A glutamine in a surface loop of the target, a Cupin 2 conserved barrel domain protein from Rhodospirillales, lay between the two chains of the starting antibody Fv, touched by both VH and VL. All structures and binding outcomes reported here were computed by a structure prediction model, and none was measured experimentally.

Target sequence: MNLAAVAAQLSDGWKGRVLADFGCVRMKLFKADAVGLAEEMHSDWDEAILMLEGELVLELDQVPMHLKAGDFHLIPRGVQHRILPGCRGSFILLDPEPLA

Starting design: VH: EVQLVESGAEVKKPGSSVKVSCKASGYTFSTRPLHWVRQAPGQGLEWMGGILPKLGEAYYAQKFQGRVTITADESTSTAYMELSSLRSEDTAVYYCARYDREGGKPSEVWGQGTTVTVSS VL: QSALTQPASVSGSLGQSVTISCTGTSSDVGKLLLWSWYQQHPGKAPNLMIYEDKRASGVSNRFSGSKSGNTASLTISGLQAEDEADYYCSSWNKDGQLVFGGGTKLTVL

A model of the two together, with the target as the first chain:
Amino acid sequence: MNLAAVAAQLSDGWKGRVLADFGCVRMKLFKADAVGLAEEMHSDWDEAILMLEGELVLELDQVPMHLKAGDFHLIPRGVQHRILPGCRGSFILLDPEPLA
Amino acid sequence: EVQLVESGAEVKKPGSSVKVSCKASGYTFSTRPLHWVRQAPGQGLEWMGGILPKLGEAYYAQKFQGRVTITADESTSTAYMELSSLRSEDTAVYYCARYDREGGKPSEVWGQGTTVTVSS
Amino acid sequence: QSALTQPASVSGSLGQSVTISCTGTSSDVGKLLLWSWYQQHPGKAPNLMIYEDKRASGVSNRFSGSKSGNTASLTISGLQAEDEADYYCSSWNKDGQLVFGGGTKLTVL
Repeated sequence: MNLAAVAAQLSDGWKGRVLADFGCVRMKLFKADAVGLAEEMHSDWDEAILMLEGELVLELDQVPMHLKAGDFHLIPRGVQHRILPGCRGSFILLDPEPLA
Repeated sequence: EVQLVESGAEVKKPGSSVKVSCKASGYTFSTRPLHWVRQAPGQGLEWMGGILPKLGEAYYAQKFQGRVTITADESTSTAYMELSSLRSEDTAVYYCARYDREGGKPSEVWGQGTTVTVSS
Repeated sequence: QSALTQPASVSGSLGQSVTISCTGTSSDVGKLLLWSWYQQHPGKAPNLMIYEDKRASGVSNRFSGSKSGNTASLTISGLQAEDEADYYCSSWNKDGQLVFGGGTKLTVL
């Protein structure tokens, strides 16, 4: 399975497709588009992003992280973040299941 | 009340190092980025770098590469900036500042500044 | 290292409006990224006024920010004596560096 090819077939940007569920961690595939994602913060869990194709800018509390294919970054709990407009491509998001 | 209190003024010789502290209170230290900015007499602002304490990862201005080390101690809510191989042009006021949100609006708190004088 | 250009000074009369510009070069900050405006009174630390299109907490609605292409603008309406200060813009460049403009001295007449 080529994940970049699968992401290209997704009809909606920023709408995740769960690829795998390992119990405490889900592996989600996203397509990025020029709109970006609004600022958010998770108090209860960390997340990780793995860039597959294209590029985006991840803002972590005012600091821009430029991500391109092969780049990985942690999004710790309690850190406000957003994905800036003007991005393109696809990425993997790793996060734990919500608390029971 | 959110506060950043910096260490006192320092007089240093060329070739030595200085370590400025920035003690934070009134907020969750680990989850807010903290930046270091300096200002030489009569000059503008110059970014030196910053840190997000929870990640422990510092990021630096290219101009200071190899000379600056930025760290954070979560147990004391204190950030540090150490500048080595000091030169006379490093004479400046050194500020720490942190980004935040207050009522959904951007906010920054600045320390009072630490004057570092480098002279023979 | 400054790739942000500001006028050295601007002036305006009490009650009028003034606009301070901040322009990125095509080489380093050709598109402004997470840009900000700071006010600094003599002998004091800078104070955040605007982050992108948002006023910072506690900042009067007389202050507004906008951006067109590679130029950010700070507009101060209803000028008051206390607005007399130095104003700095900032932007991140493509190399992950935070860059400040050279500053603009605002004189209120």

Numbering runs sequentially along each chain. Antibody residues are marked VH or VL, and unmarked residues belong to the target. Each mutant was built on and compared with the running best, initially the starting design.

VL S36->L + VL E52->W was predicted to be deleterious. The CDR-L2 glutamate had formed a salt bridge with R82, whereas the CDR-L1 serine had no stable contact. The mutant could not be placed reliably on the target, so either the lost charge or the added bulk may have been responsible.

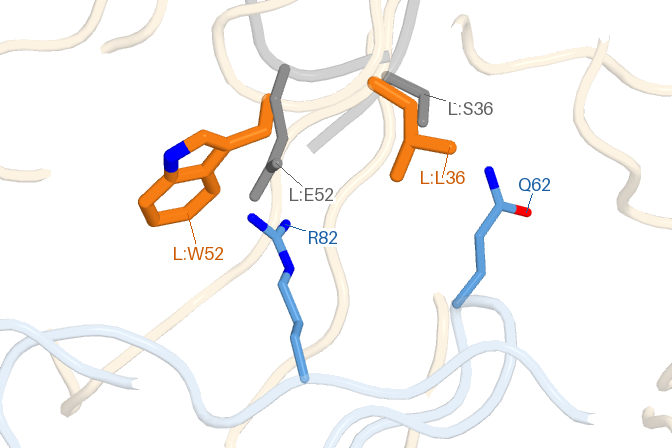
VL E52->W + VL S36->L with Q62 and R82, showing old side chains in gray, new ones in orange and target residues in blue. Only one of the repeated predictions is pictured each time, with dashes for its possible hydrogen bonds; the text follows the consensus of the predictions, so the two can differ.

VH L52->T + VH R101->H + VL L34->V was also predicted to be harmful, and gave no dependable pose. It shortened a CDR-H2 leucine resting on V79 and a CDR-L1 leucine spanning E59, Q62, P64 and L84, and removed the CDR-H3 arginine that paired with E39. These effects could not be separated.

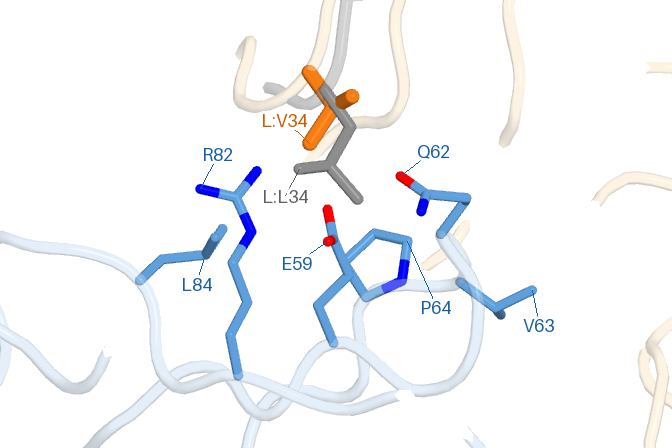
VL L34->V with E59, Q62, P64 and L84.

For VH Y99->K + VH E108->Q + VL Y51->H, the prediction was neutral, and the starting design was retained. The CDR-H3 lysine and framework histidine still lay against Q62, although the VL tyrosine's hydrogen bond to E59 was lost. VH position 108 contributed little contact in either form.

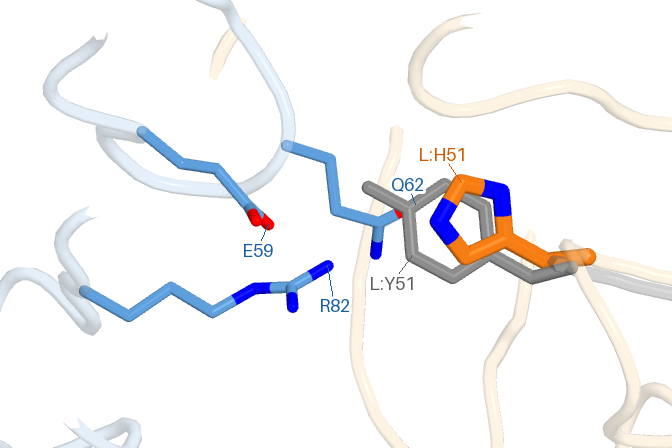
VL Y51->H with E59, Q62 and R82.

VH Y59->W + VL W92->M was predicted to be deleterious. The CDR-H2 tyrosine had touched V63, while the CDR-L3 tryptophan had covered V63 and P64 and hydrogen-bonded to the Q62 backbone. Methionine cannot donate that bond, but without a trustworthy model of the complex the cause remained uncertain.

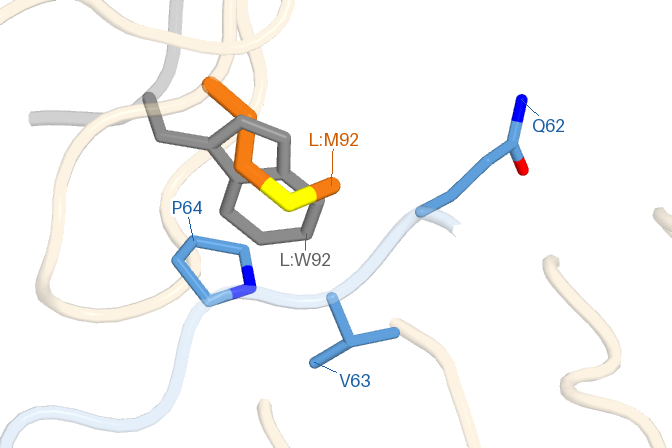
VL W92->M with Q62, V63 and P64.

VH Y99->T + VH D100->G, in CDR-H3, was predicted to be beneficial and became the running best. Threonine kept the tyrosine's contact with Q62 and added a hydrogen bond to the D61 backbone. The glycine backbone bonded to Q62, where aspartate had made no lasting contact. Smaller residues and one fewer negative charge plausibly suited this acidic loop.

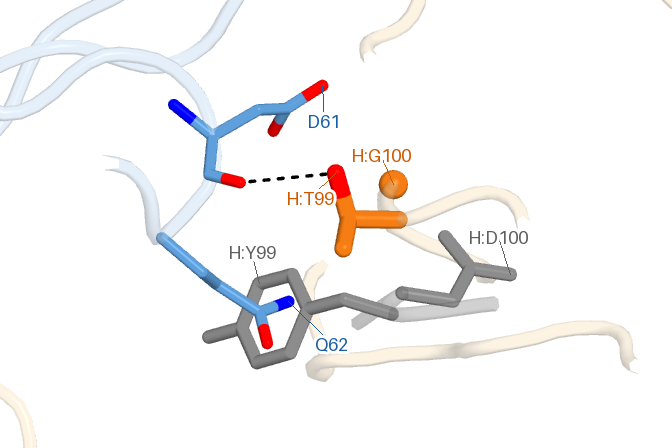
VH Y99->T + VH D100->G with D61 and Q62.

VH K54->A + VL G96->T was predicted to be helpful and was carried forward. In CDR-H2, alanine stayed against P76, giving up the lysine's salt bridge with D46 but removing a positive charge beside R77. In CDR-L3, threonine bonded to the P64 backbone, where glycine had only grazed H66. VH T31 and VH L52 also gained contact with V79. Reduced repulsion, the new bond and the added packing may all have contributed.

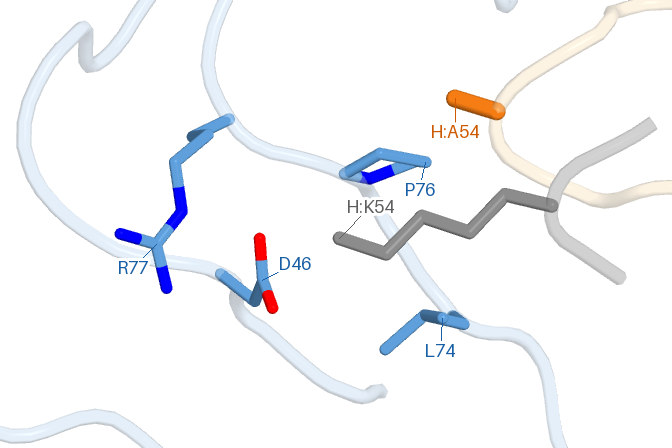
VH K54->A with D46, P76 and R77.

A harmful effect was predicted for VH T99->H + VH G100->F. Histidine bonded to Q62 instead of the D61 backbone, phenylalanine lost the glycine's backbone bond to Q62, and VL W92 lost its own bond to that residue. The two rings probably fitted poorly against the loop.

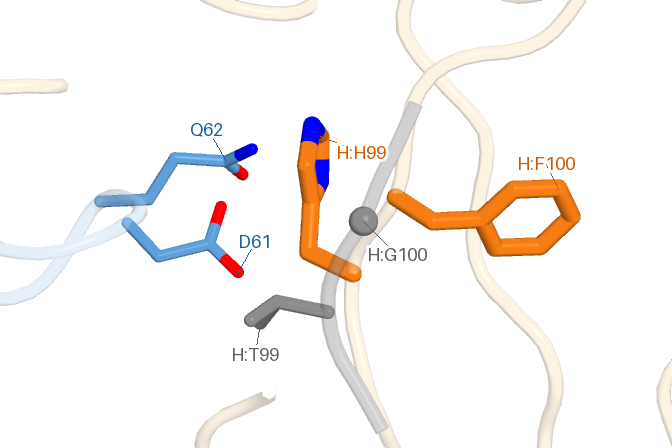
VH T99->H + VH G100->F with D61 and Q62.

VH L55->N + VL Y51->V + VL N93->L was predicted to be deleterious. The CDR-H2 asparagine kept P76 but released L74, and the VL mutations removed hydrogen bonds to E59 and H66. The bond from VH T99 to D61 and the salt bridge from VL E52 to R82 also disappeared. New contacts, including a bond from VH E57 to H73, apparently did not compensate.

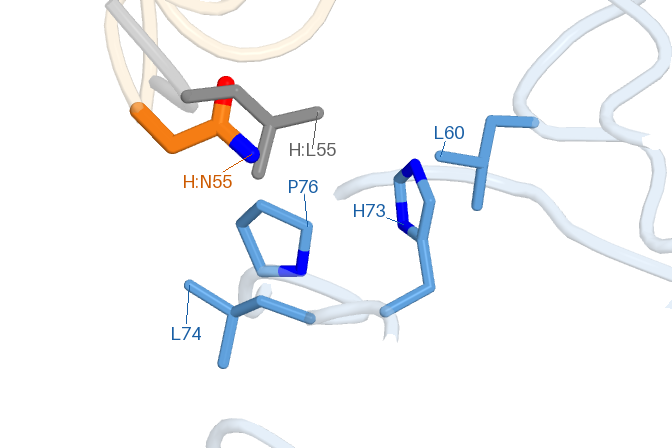
VH L55->N with H73, L74 and P76.

VH R32->H + VL T96->S was predicted to be harmless but was not adopted. It lost both the CDR-H1 salt bridge with D61 and the CDR-L3 bond to the P64 backbone. The contacts did not explain this tolerance.

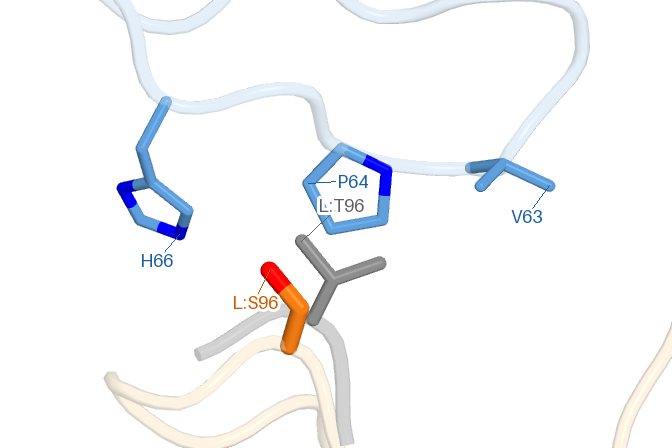
VL T96->S with V63, P64 and H66.

With VH R32->G + VH T99->V, the predicted effect was harmful. Both positions lost their polar links to D61, and VH T31 and VH L52 came away from V79. Valine resembles threonine in shape but lacks its hydroxyl. Since the preceding mutant had tolerated loss of the salt bridge, the missing hydroxyl or a more flexible CDR-H1 was the likelier cause.

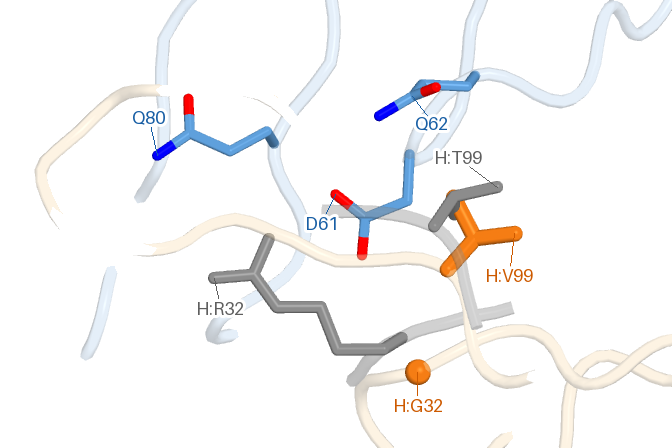
VH T99->V + VH R32->G with D61, Q62 and Q80.

VH P33->S + VL L34->E + VL K94->Y was predicted to be neutral, leaving the running best unchanged. Serine exchanged packing on D61 and V63 for a backbone bond to D61. Glutamate gave up the leucine's broad packing and sat near the like-charged E59, but took over the R82 salt bridge from VL E52. The CDR-L3 tyrosine reached V57 and H66, so gains may have offset losses.

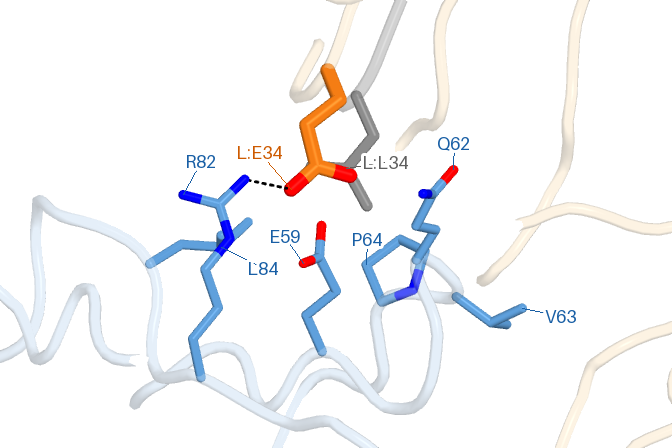
VL L34->E with E59, P64, R82 and L84.

VH P33->F + VH E108->F + VL D95->N was predicted to be beneficial and became the running best. The CDR-H1 phenylalanine retained the proline's contacts with D61 and V63 and extended to M65. It also made a backbone hydrogen bond to D61, plausibly through the amide hydrogen that proline lacks. VH L52 gained L60 and VH Y59 moved from V63 to M65, while VL W92 lost its bond to Q62. The other two new residues had no stable contacts, making VH F33 the likeliest contributor, though it was not tested alone.

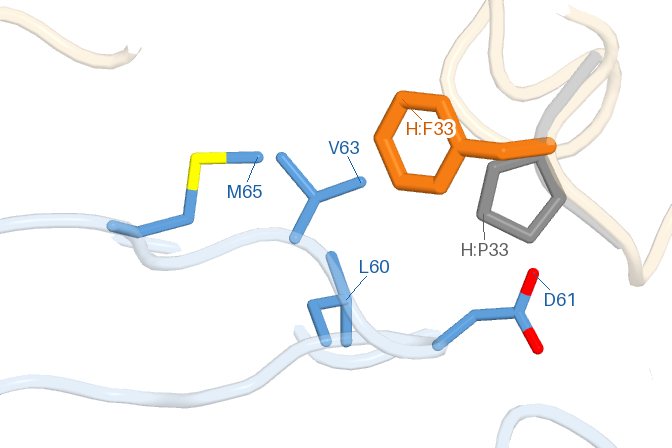
VH P33->F with L60, D61, V63 and M65.

The CDR-H3 mutant VH R101->S + VH S107->G was predicted to be neutral and was not kept. Serine replaced the E39 salt bridge with a hydrogen bond to Q80, and glycine turned a marginal contact with Q62 into a backbone bond, apparently an even trade.

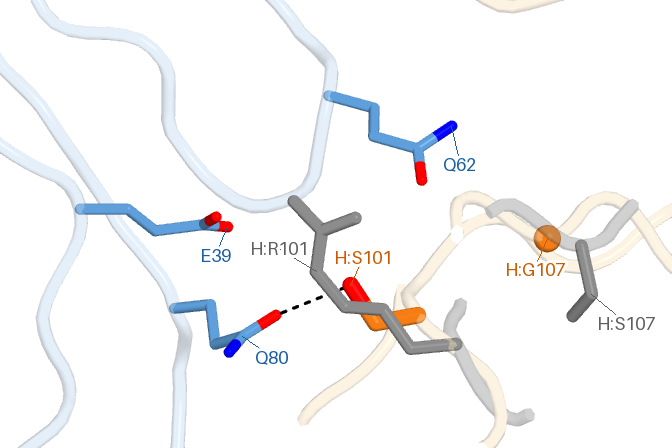
VH R101->S + VH S107->G with E39, Q62 and Q80.

VH T31->V + VH R32->Y, in CDR-H1, was predicted to be harmless and was likewise set aside. Valine lay against G78 and V79 as threonine had, while tyrosine only brushed D61. The arginine's salt bridge again appeared dispensable.

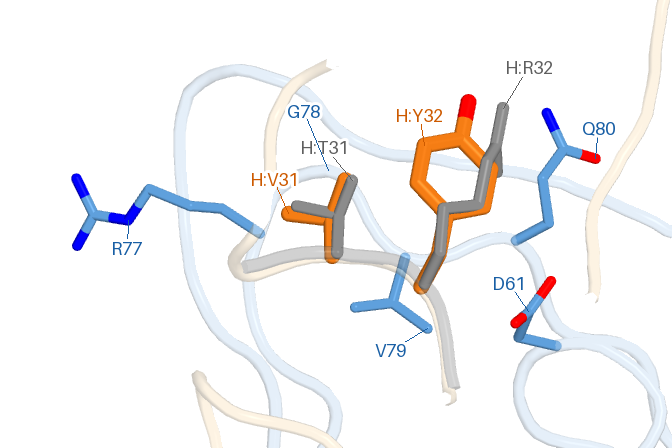
VH T31->V + VH R32->Y with D61, G78 and V79.

VH T31->N + VH L52->F + VL W92->I was predicted to be strongly deleterious, and the antibody shifted on the target. Asparagine left G78 and V79 for P76, phenylalanine left L60 and V79 for H73 and P76, and isoleucine held P64 but not V63. VH F33 also lost its hold on D61. The reshaped side chains may no longer have fitted the original orientation.

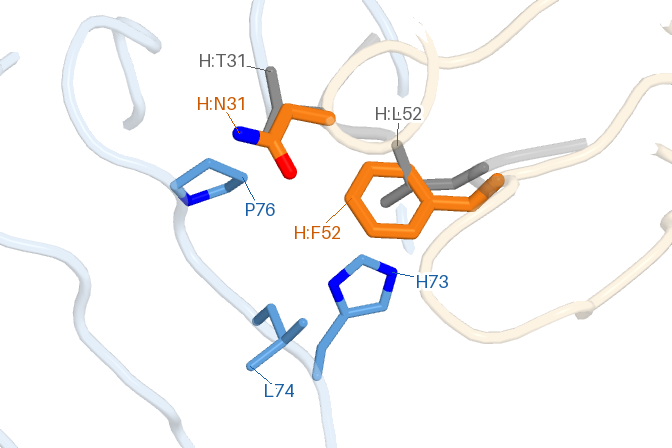
VH L52->F + VH T31->N with H73, L74 and P76, with the old binder overlaid on the new pose.

For VL N93->S + VL K94->Y, a neutral effect was predicted, and the running best stood. Serine lost the asparagine's backbone bond to H66, while tyrosine settled on V57 and H66, the latter scarcely reached by lysine. One CDR-L3 contact seemed to substitute for another.

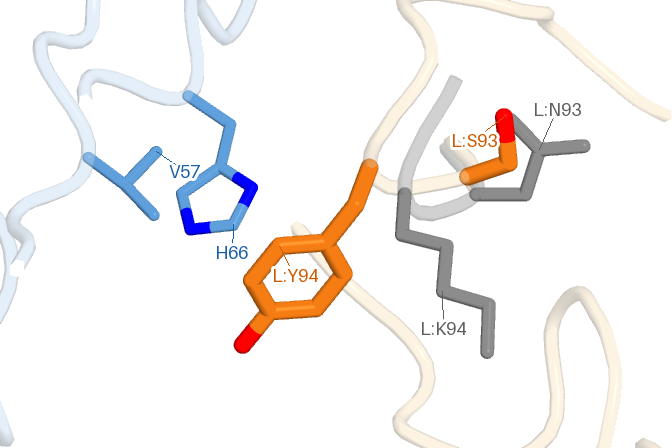
VL K94->Y + VL N93->S with V57 and H66.

VH L55->F + VH T99->Q + VL K94->L was predicted to be harmful. Phenylalanine traded P76 for H73 and leucine leaned on H66, but glutamine lost the threonine's bond to D61. Packing of VH F33 on D61 and M65 and the bond from VL Y51 to E59 also went, suggesting a disturbance across the centre of the interface.

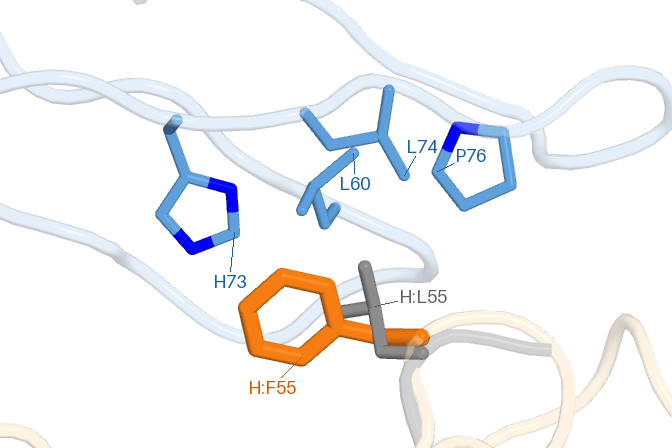
VH L55->F with H73, L74 and P76.

VH T31->K + VL K94->T was predicted to be neutral and was not adopted. The new lysine kept G78 and V79, packed against R77 and bonded to its backbone, while VL position 94 remained at the margin of H66. Placing a positive charge near R77 may have cancelled the extra contacts.

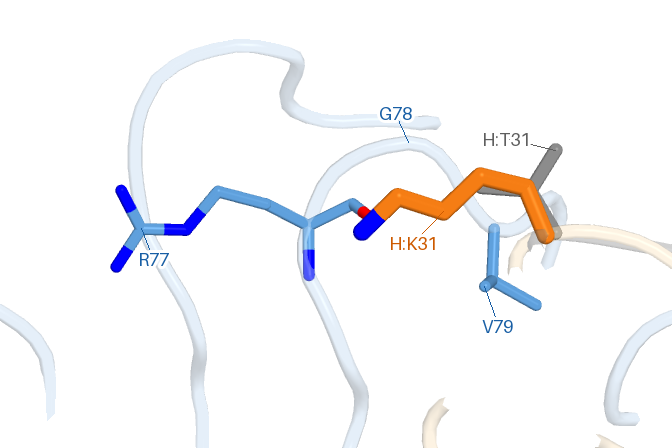
VH T31->K with R77, G78 and V79.

The best design overall carried VH P33->F + VH K54->A + VH Y99->T + VH D100->G + VH E108->F + VL D95->N + VL G96->T. It ranked far above the start in predicted binding, and its interface was modelled with moderate confidence.

Final design: VH: EVQLVESGAEVKKPGSSVKVSCKASGYTFSTRFLHWVRQAPGQGLEWMGGILPALGEAYYAQKFQGRVTITADESTSTAYMELSSLRSEDTAVYYCARTGREGGKPSFVWGQGTTVTVSS VL: QSALTQPASVSGSLGQSVTISCTGTSSDVGKLLLWSWYQQHPGKAPNLMIYEDKRASGVSNRFSGSKSGNTASLTISGLQAEDEADYYCSSWNKNTQLVFGGGTKLTVL

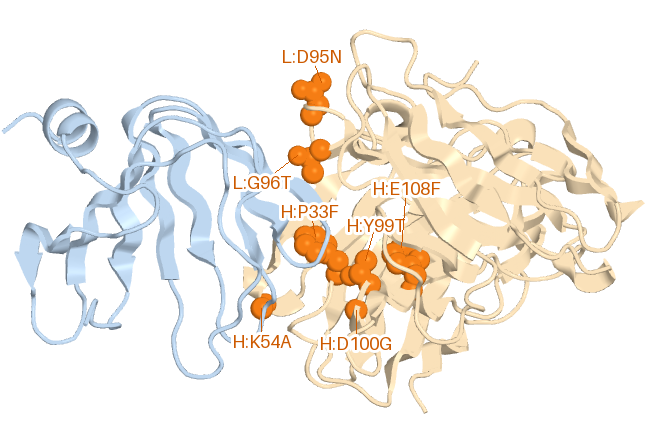
The final complex, with the target in pale blue, the binder in pale orange and side chains that differ from the start as orange spheres.

The predictions favored a binder that hydrogen-bonded to the D61 and Q62 loop and covered the nonpolar surface on either side, although every preference was inferred from combined mutations. At the loop, they favored a small hydroxyl-bearing residue at VH 99 and glycine at VH 100. Aromatic VH F33, VH Y59 and VL W92 covered V63 to M65, while aliphatic VH L52, VH A54 and VH L55 met L60, L74, P76 and V79. VL Y51 and VL T96 supplied hydrogen bonds to E59 and the P64 backbone, though each could be lost in a neutral mutant. The salt bridges from VH R32 and VH R101 were replaceable, and R82 accepted a glutamate from either VL 52 or VL 34. The predictions argued against replacing VH T99 and losing its bond to D61, against exchanging VH L52, VH L55 or VL W92 for the alternatives tried and, more tentatively, against positive charge beside R77.